Reshaping a minibinder against a bacterial response regulator

The target was a response regulator from Acetobacteraceae, or possibly one domain of it. Its site was a largely helical surface with neighboring loops, mixing exposed hydrophobic side chains with acidic ones.

Target sequence: MANHGSNTGHRPLKVLVVEDELLIADYLGQVIEDAGHEVAGIAPTVAAALRILDGETVDLVSLDVKLPGGADGVDLAGMLRARGGPPFLFVTGSGDPAFRARCEATGPLAILQKPVSPSALTAVLASAARGAERQEESGPSGSPPRDACG

Starting binder, 93 residues: NNFTPGEEREIKAEIRRLVIRALSEMFPEVAASVVREAVSRYINALFENLGDFVGRGEKTEEEIFQKIRGYAEKDRATKRAILEFEEARQARQ

The predicted pose of the binder on its target:
């Protein structure tokens, strides 16, 4: 029964949204909820994101690259990688090649350019949900190479 | 913010009116009902981002509108996508 025509067999993800513009954060949260997932929290800074990660179960992090307060979304991605944290995707409004190269180096599930399309984010969420199920039931996380997003 | 509930209501009303005006001017192709509903849906986020500016100090309506216009223009494409998302939501019920 591995063949589904929809995502009805997947457990809702708890998604942390890291975004300092609250209109955008709320929009992303509504796309996440429309896709059948949960918003674990909204964090306008890296420090706020780390507090939520320390206090909540988070299955996926959506990272805006540019954030106030010195540390950026790529810095947070590096911290997640170093501590074995949840997978993440980037949301960027800039075509800056230097930021894109930094983003790619951290191994994200996807890099989405603003404006974030609901279908693109929904697809990344579905891919992340399949990855989470594999972690619960089977071996190493490197098994499914078929869902390239970048 | 240290606003009373009455002050918050008045600030939100001003934000609502001026954001609707700004978005309607920026995106004349978007139906007025979509703009109004989107602003209503996101009014708490708008208040958190703009409420201190709108509610503090001596500012003219024009100064407030220019701030709001600048806020909307900062990421114009995303603001359009938010309105399109609301339009699609209304069509789906």
């Amino acid at each position: 029964m591995a063949n589904h025509g929809s995502n009805t067999g997947h457990r809702p993800l708890k998604v942390l949204v890291v975004e300092d513009e609250l209109l955008i954060a709320d929009y992303l949260g509504q796309v996440i909820e429309d896709a059948g997932h949960e918003v674990a929290g909204i964090a306008p800074t890296v420090a706020a994101a780390l507090r939520i990660l320390d206090g909540e179960t988070v299955d996926l992090v959506s990272l805006d690259v540019k954030l106030p307060g010195g540390a950026d979304g790529v810095d947070l991605a590096g911290m997640l990688r170093a501590r074995g944290g949840p997978p993440f995707l980037f949301v960027t409004g800039s075509g800056d090649p230097a930021f894109r190269a930094r983003c790619e180096a951290t191994g994200p599930l996807a890099i989405l350019q603003k404006p974030v399309s609901p279908s693109a984010l929904t697809a990344v969420l579905a891919s992340a949900a399949r990855g989470a199920e594999r972690q619960e039931e089977s071996g190493p996380s490197g098994s499914p190479p078929r869902d390239a997003c970048g | 913010n240290n606003f009373t509930p009455g002050e918050e209501r008045e600030i939100k009303a001003e934000i609502r009116r001026l954001v609707i005006r700004a978005l309607s001017e920026m995106f004349p192709e978007v139906a007025a009902s979509v703009v109004r509903e989107a602003v209503s849906r996101y009014i708490n986020a708008l208040f958190e981002n703009l409420g201190d500016f709108v509610g503090r100090g001596e500012k003219t309506e024009e100064e407030i509108f220019q701030k709001i216009r600048g806020y909307a223009e900062k990421d114009r494409a995303t603001k359009r996508a938010i309105l399109e998302f609301e339009e699609a939501r209304q069509a789906r019920q």

All structures and effects on binding came from computer predictions, not measurements. The binder's second and third helices lay across the target's Leu22, Leu23, Ile24 and Tyr27, with the target's Glu21, Asp26 and Asp34 nearby. Each mutant was compared with the parent sequence, meaning the best design up to that point.

The first mutant combined Ala31→Asp, Tyr42→His and Glu48→Met, and predicted binding weakened sharply. On the second helix, His42 hydrogen-bonded to the target's Asp26 but gave up tyrosine's packing against Leu23 and Gln30, while Met48 lost glutamate's contact with the target's Leu22. Position 31, in a loop, made no lasting contact either way. No single edit could be blamed, and the parent stayed.

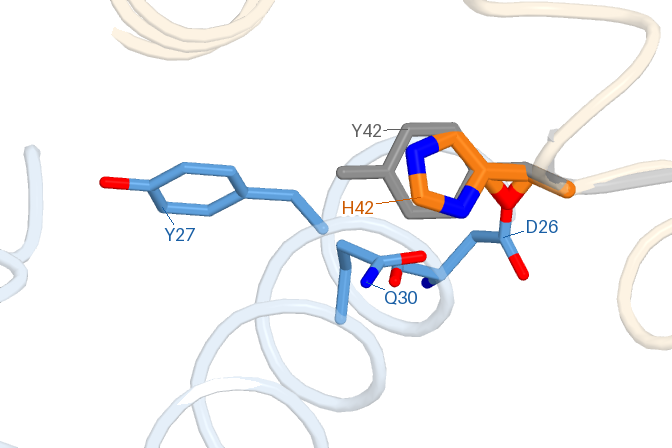
Tyr42→His near the target's Asp26, Tyr27 and Gln30, with the old binder laid onto the new pose, the old side chain gray, the new one orange and target residues blue. Throughout, dashed lines are the polar contacts of just the one model drawn; some don't hold up in repeat predictions, and the text doesn't count them.

Asp75→Tyr, on the third helix, greatly reduced predicted affinity. Aspartate had formed a salt bridge with the target's Lys114, which neutral tyrosine could not replace. That may have mattered in this parent, but the mutant had no reliable placement to inspect.

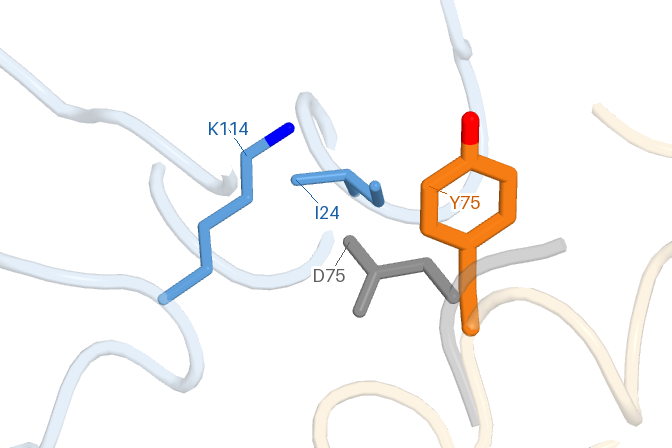
Asp75→Tyr laid onto the earlier design's pose, with the target's Ile24 and Lys114.

With Tyr42→Phe, Lys79→Glu and Ile82→Leu, modelled engagement waned steeply. The complex was too uncertain to read. On the third helix, Lys79 had paired with the target's Glu21, so an acid there might have been repelled, though the other edits also altered residues that had rested on the target's Leu23 and Tyr27.

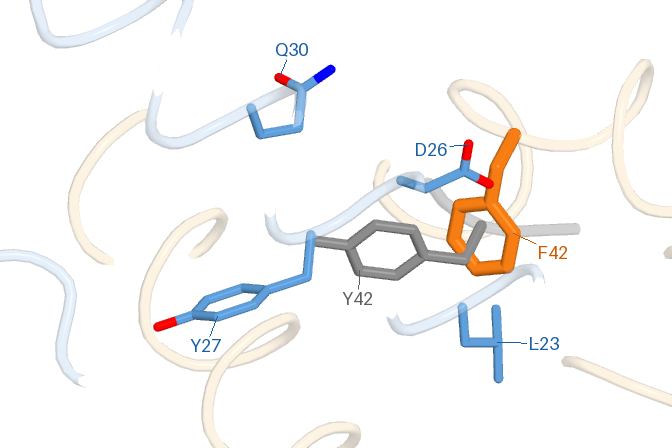
Tyr42→Phe with the target's Leu23, Asp26, Tyr27 and Gln30.

Tyr42→His alone strengthened predicted binding. Histidine let go of the target's Gln30 but kept Leu23, Asp26 and Tyr27, and added a hydrogen bond to Asp26. The binder's Leu46 also reached the target's Leu23. A compact ring able to donate a hydrogen bond seemed to suit this acidic spot, suggesting that the first mutant had suffered from its companion edits. This became the parent sequence.

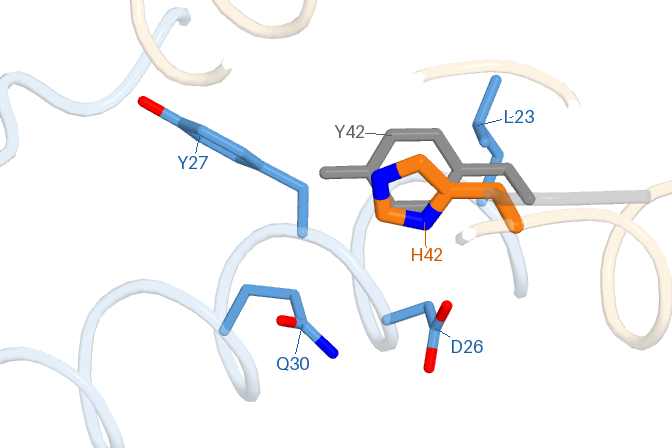
Tyr42→His beside the target's Leu23, Asp26, Tyr27 and Gln30.

Arg41→Gln, Asp75→His and Arg92→Lys together lowered computed affinity severely. In the parent, Arg41 on the second helix had leaned on the target's Gln30, Asp75 had grazed Ile24, and Arg92 on the third helix had made a salt bridge with Asp34. No dependable arrangement emerged to show which change mattered.

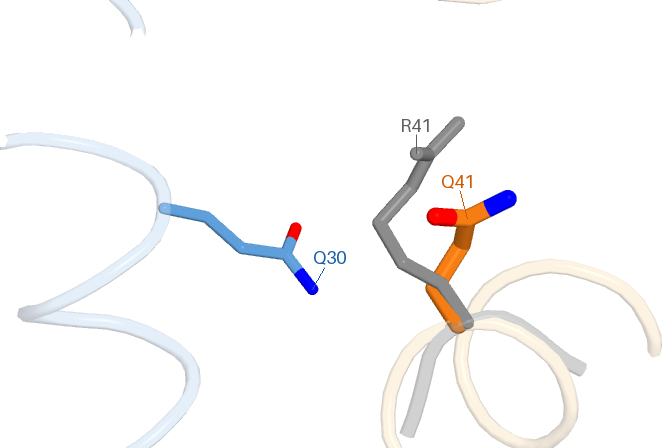
Arg41→Gln with the target's Gln30.

For Glu10→Arg, Gln66→Glu and Lys79→Phe, predicted engagement intensified. Positions 10 and 66, on the first and third helices, stayed clear of the target. Lys79 had already lacked its salt bridge in this parent, and phenylalanine offered a plausibly better hydrophobic partner for the target's Leu23, though its effect was not isolated. The binder's Thr78 gained contact with Leu23, Arg41 and Leu46 lost their contacts, and Asp75 ended up near the target's like-charged Glu21. All three edits were carried forward.

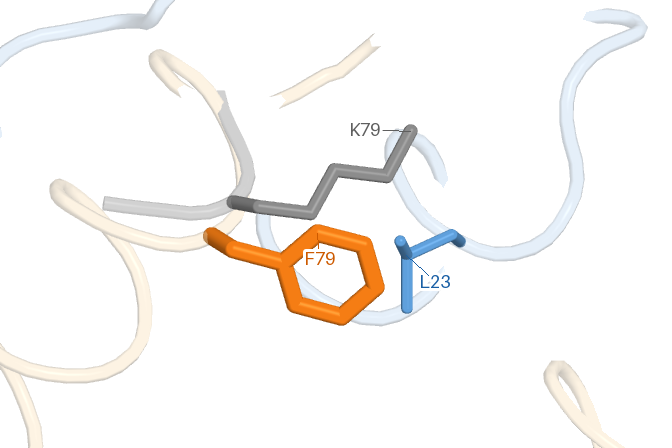
Lys79→Phe beside the target's Leu23.

The mutant with Glu48→Lys, Phe79→Ile and Phe85→Leu was expected to bind far more weakly. Lys48 still met the target's Leu22, but Ile79 only brushed Leu23. On the third helix, Phe85 had spanned the target's Tyr27, Gln30, Val31, Asp34 and Pro118, whereas leucine held only Tyr27. The binder's Arg92 lost its salt bridge too.

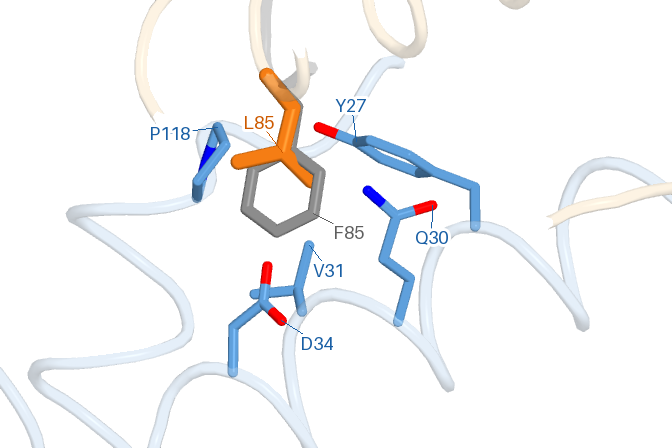
Phe85→Leu with the target's Tyr27, Gln30, Val31, Asp34 and Pro118.

Phe85→Leu by itself cut predicted affinity heavily. Leucine retained the target's Tyr27, Gln30 and Pro118 but no longer reached Val31 or Asp34. Being hydrophobic was apparently not enough, as this patch seemed to need the breadth of the ring. Phe85 stayed.

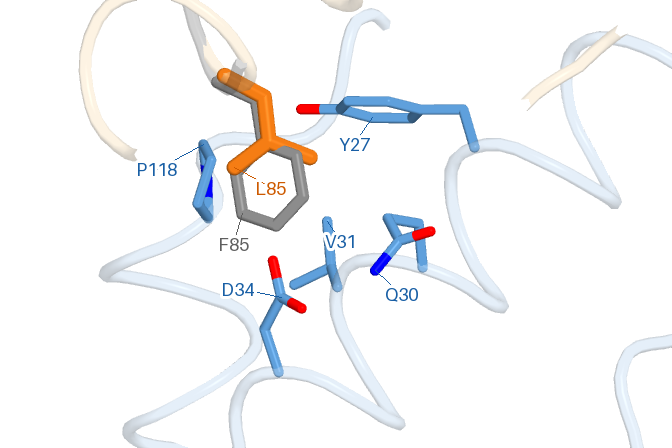
Phe85→Leu alone, with the target's Tyr27, Gln30, Val31, Asp34 and Pro118.

Asn49→Asp left modelled engagement essentially unchanged. Both side chains merely skimmed the target's Leu23 from the second helix, so the new charge probably had little to act on. The parent was retained.

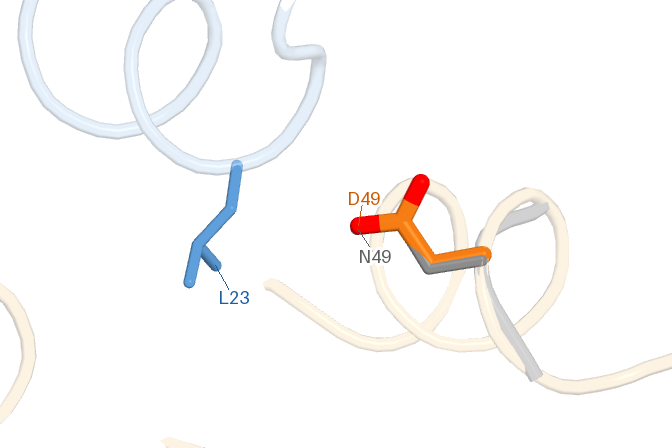
Asn49→Asp near the target's Leu23.

Combining Asn1→Met, Asn49→Asp and Asp75→Tyr strengthened predicted binding. Met1, at the binder's tip, made no lasting contact, and Asp49 remained marginal. Tyr75 replaced an acid near the target's Glu21 with a hydrogen bond to it, and packed against Glu21, Leu23 and Ile24. The binder's Tyr71 also settled on Leu23. Since Asp49 alone had been neutral, Tyr75 was the likeliest contributor. Unlike in its earlier outing, it now relieved a repulsion and had no salt bridge to break. This mutant became the parent sequence.

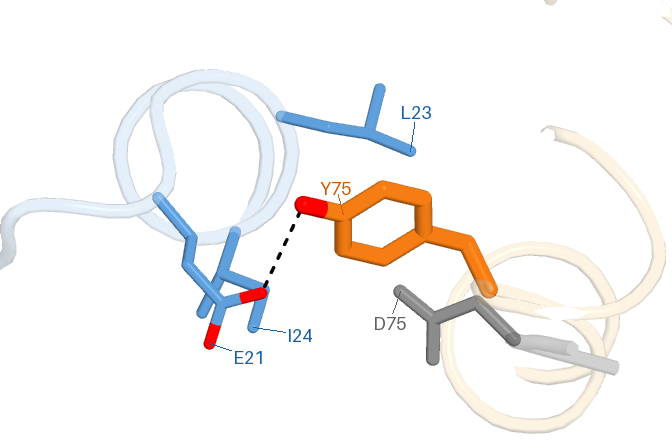
Asp75→Tyr with the target's Glu21, Leu23 and Ile24.

Phe79→Tyr, Ala81→Leu and Arg92→Ile reduced computed affinity markedly. Tyr79 still lay on the target's Leu23, and Leu81, on the third helix, kept alanine's contacts with Tyr27 and Pro115. Ile92, however, could not maintain the salt bridge to the target's Asp34, and the binder's Tyr71 slipped off Leu23. Either loss could have contributed.

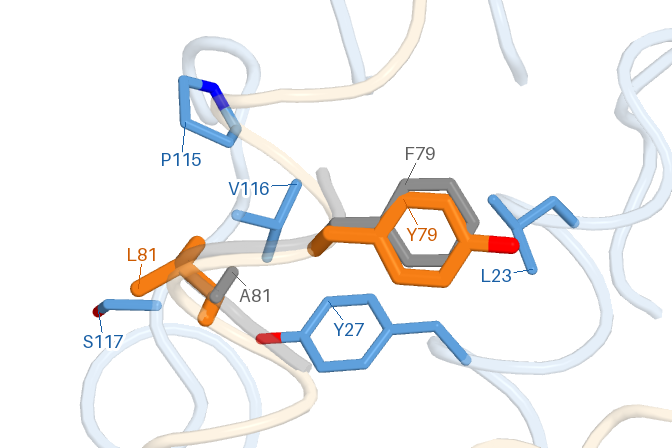
Ala81→Leu and Phe79→Tyr with the target's Leu23, Tyr27, Pro115, Val116 and Ser117.

With Tyr71→Met, Ile82→Tyr and Arg92→Glu, all on the third helix, predicted engagement fell drastically. No trustworthy complex was obtained. A bulky tyrosine might have crowded the target's Leu23 and Tyr27, where isoleucine had fitted, and Glu92 might have repelled its Asp34.

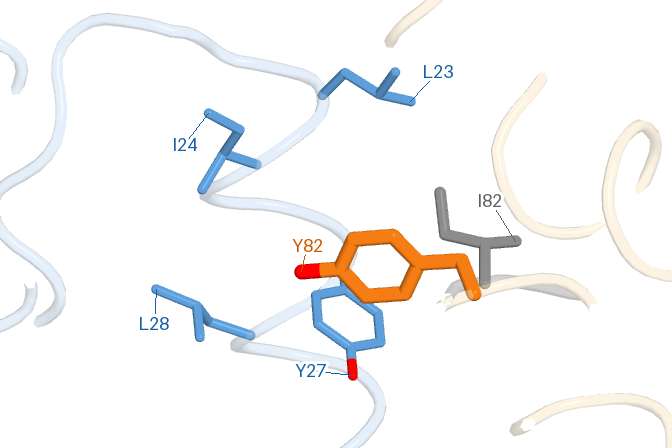
Ile82→Tyr laid onto the earlier design's pose, with the target's Leu23, Ile24, Tyr27 and Leu28.

Ala81→Ile roughly preserved predicted binding. The larger side chain kept the target's Tyr27 and Pro115 and extended to Pro118. There seemed to be room here, but little reward for filling it, and Ala81 stayed.

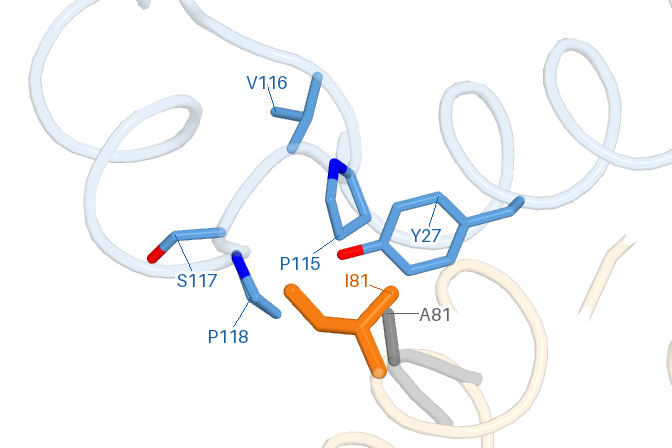
Ala81→Ile with the target's Tyr27, Pro115, Val116, Ser117 and Pro118.

Lys74→Arg, Ile82→Val and Arg92→Phe lowered expected affinity. Position 74, on the third helix, only grazed the target's Glu21 in either form. Valine, a carbon shorter than isoleucine, held the target's Tyr27 but lost Leu23, and Phe92 gave up the salt bridge to Asp34. Both losses were plausible causes.

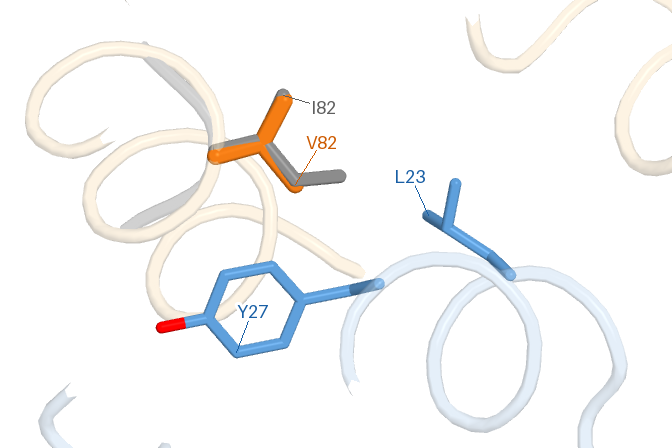
Ile82→Val beside the target's Leu23 and Tyr27.

For Ala81→Asn, Ile82→Val and Arg89→Asn, modelled engagement waned sharply. Asn81 traded packing on the target's Pro115 for a hydrogen bond to the backbone of Val116, and Val82 again missed Leu23. Position 89, on the third helix, remained peripheral. The binder's His42 gained a hydrogen bond to Gln30, while Tyr75 lost its bond to Glu21. The new polar contacts apparently could not make up for the losses.

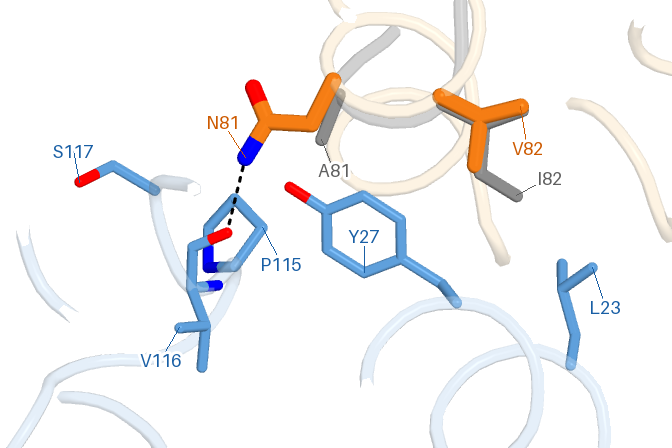
Ala81→Asn and Ile82→Val with the target's Leu23, Tyr27, Pro115, Val116 and Ser117.

His42→Tyr, Ala45→Lys and Glu48→Asn, all on the second helix, greatly weakened predicted binding. Tyr42 kept histidine's packing but not its hydrogen bond to the target's Asp26, in line with the earlier comparison. Lys45 touched Asp26 but lost Leu22, which Asn48 hardly reached. The binder's Tyr71 and Tyr75 also withdrew from the target's Leu23 and Ile24, respectively.

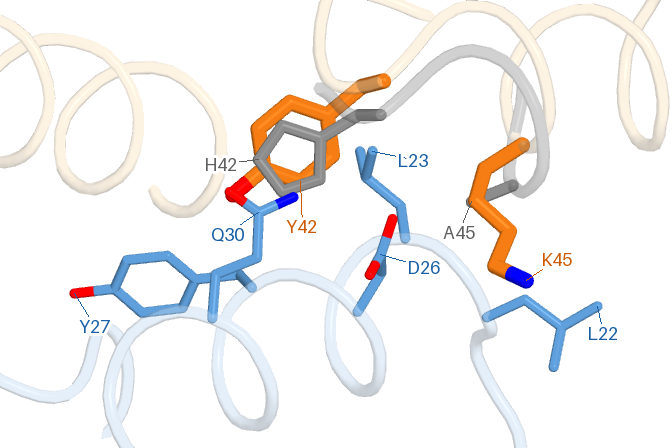
His42→Tyr and Ala45→Lys with the target's Leu22, Leu23, Asp26, Tyr27 and Gln30.

Ala81→Pro, Ile82→Val and Arg92→Ile brought a large drop in computed affinity. Pro81 kept alanine's contacts, though proline can strain a helix. Val82 lost the target's Leu23, Ile92 lost Asp34, and Tyr75 no longer hydrogen-bonded to Glu21. New contact between the binder's Thr78 and the target's Ile24 did not appear to compensate.

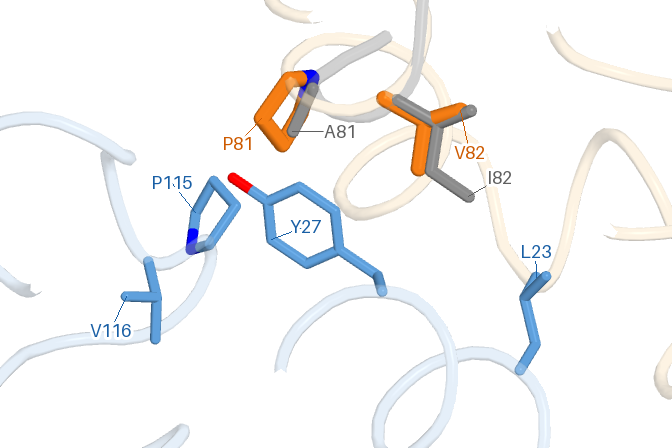
Ala81→Pro and Ile82→Val with the target's Leu23, Tyr27, Pro115 and Val116.

The best design overall carried Asn1→Met, Glu10→Arg, Tyr42→His, Asn49→Asp, Gln66→Glu, Asp75→Tyr and Lys79→Phe. Its interface was confidently modelled, and it was predicted to bind far better than the starting binder.

Final sequence: MNFTPGEERRIKAEIRRLVIRALSEMFPEVAASVVREAVSRHINALFEDLGDFVGRGEKTEEEIFEKIRGYAEKYRATFRAILEFEEARQARQ

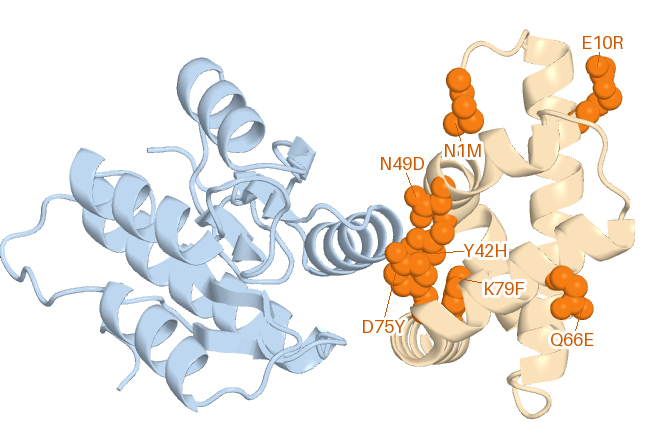
The whole final complex, with the target pale blue, the binder pale orange and side chains that differ from the start as orange spheres.

The predictions favored surrounding the target's Leu23 and Tyr27 with close packing, with the binder's Tyr71, Thr78 and Phe79 on Leu23 and Ile82 reaching both. Single edits gave the firmest lessons: histidine over tyrosine at binder position 42, beside the target's Asp26, and phenylalanine over leucine at 85, covering Val31 and its neighbors. Tyr75 suited the target's Glu21 only in the later background. Combined edits pointed more tentatively to keeping Arg92 opposite the target's Asp34, and Ala45 and Glu48 against its Leu22. Position 81 accepted alanine or isoleucine, and 49 asparagine or aspartate. The predictions argued against shrinking positions 82 or 85, removing the positive charge at 92, or placing acids near the target's Glu21 without a compensating partner.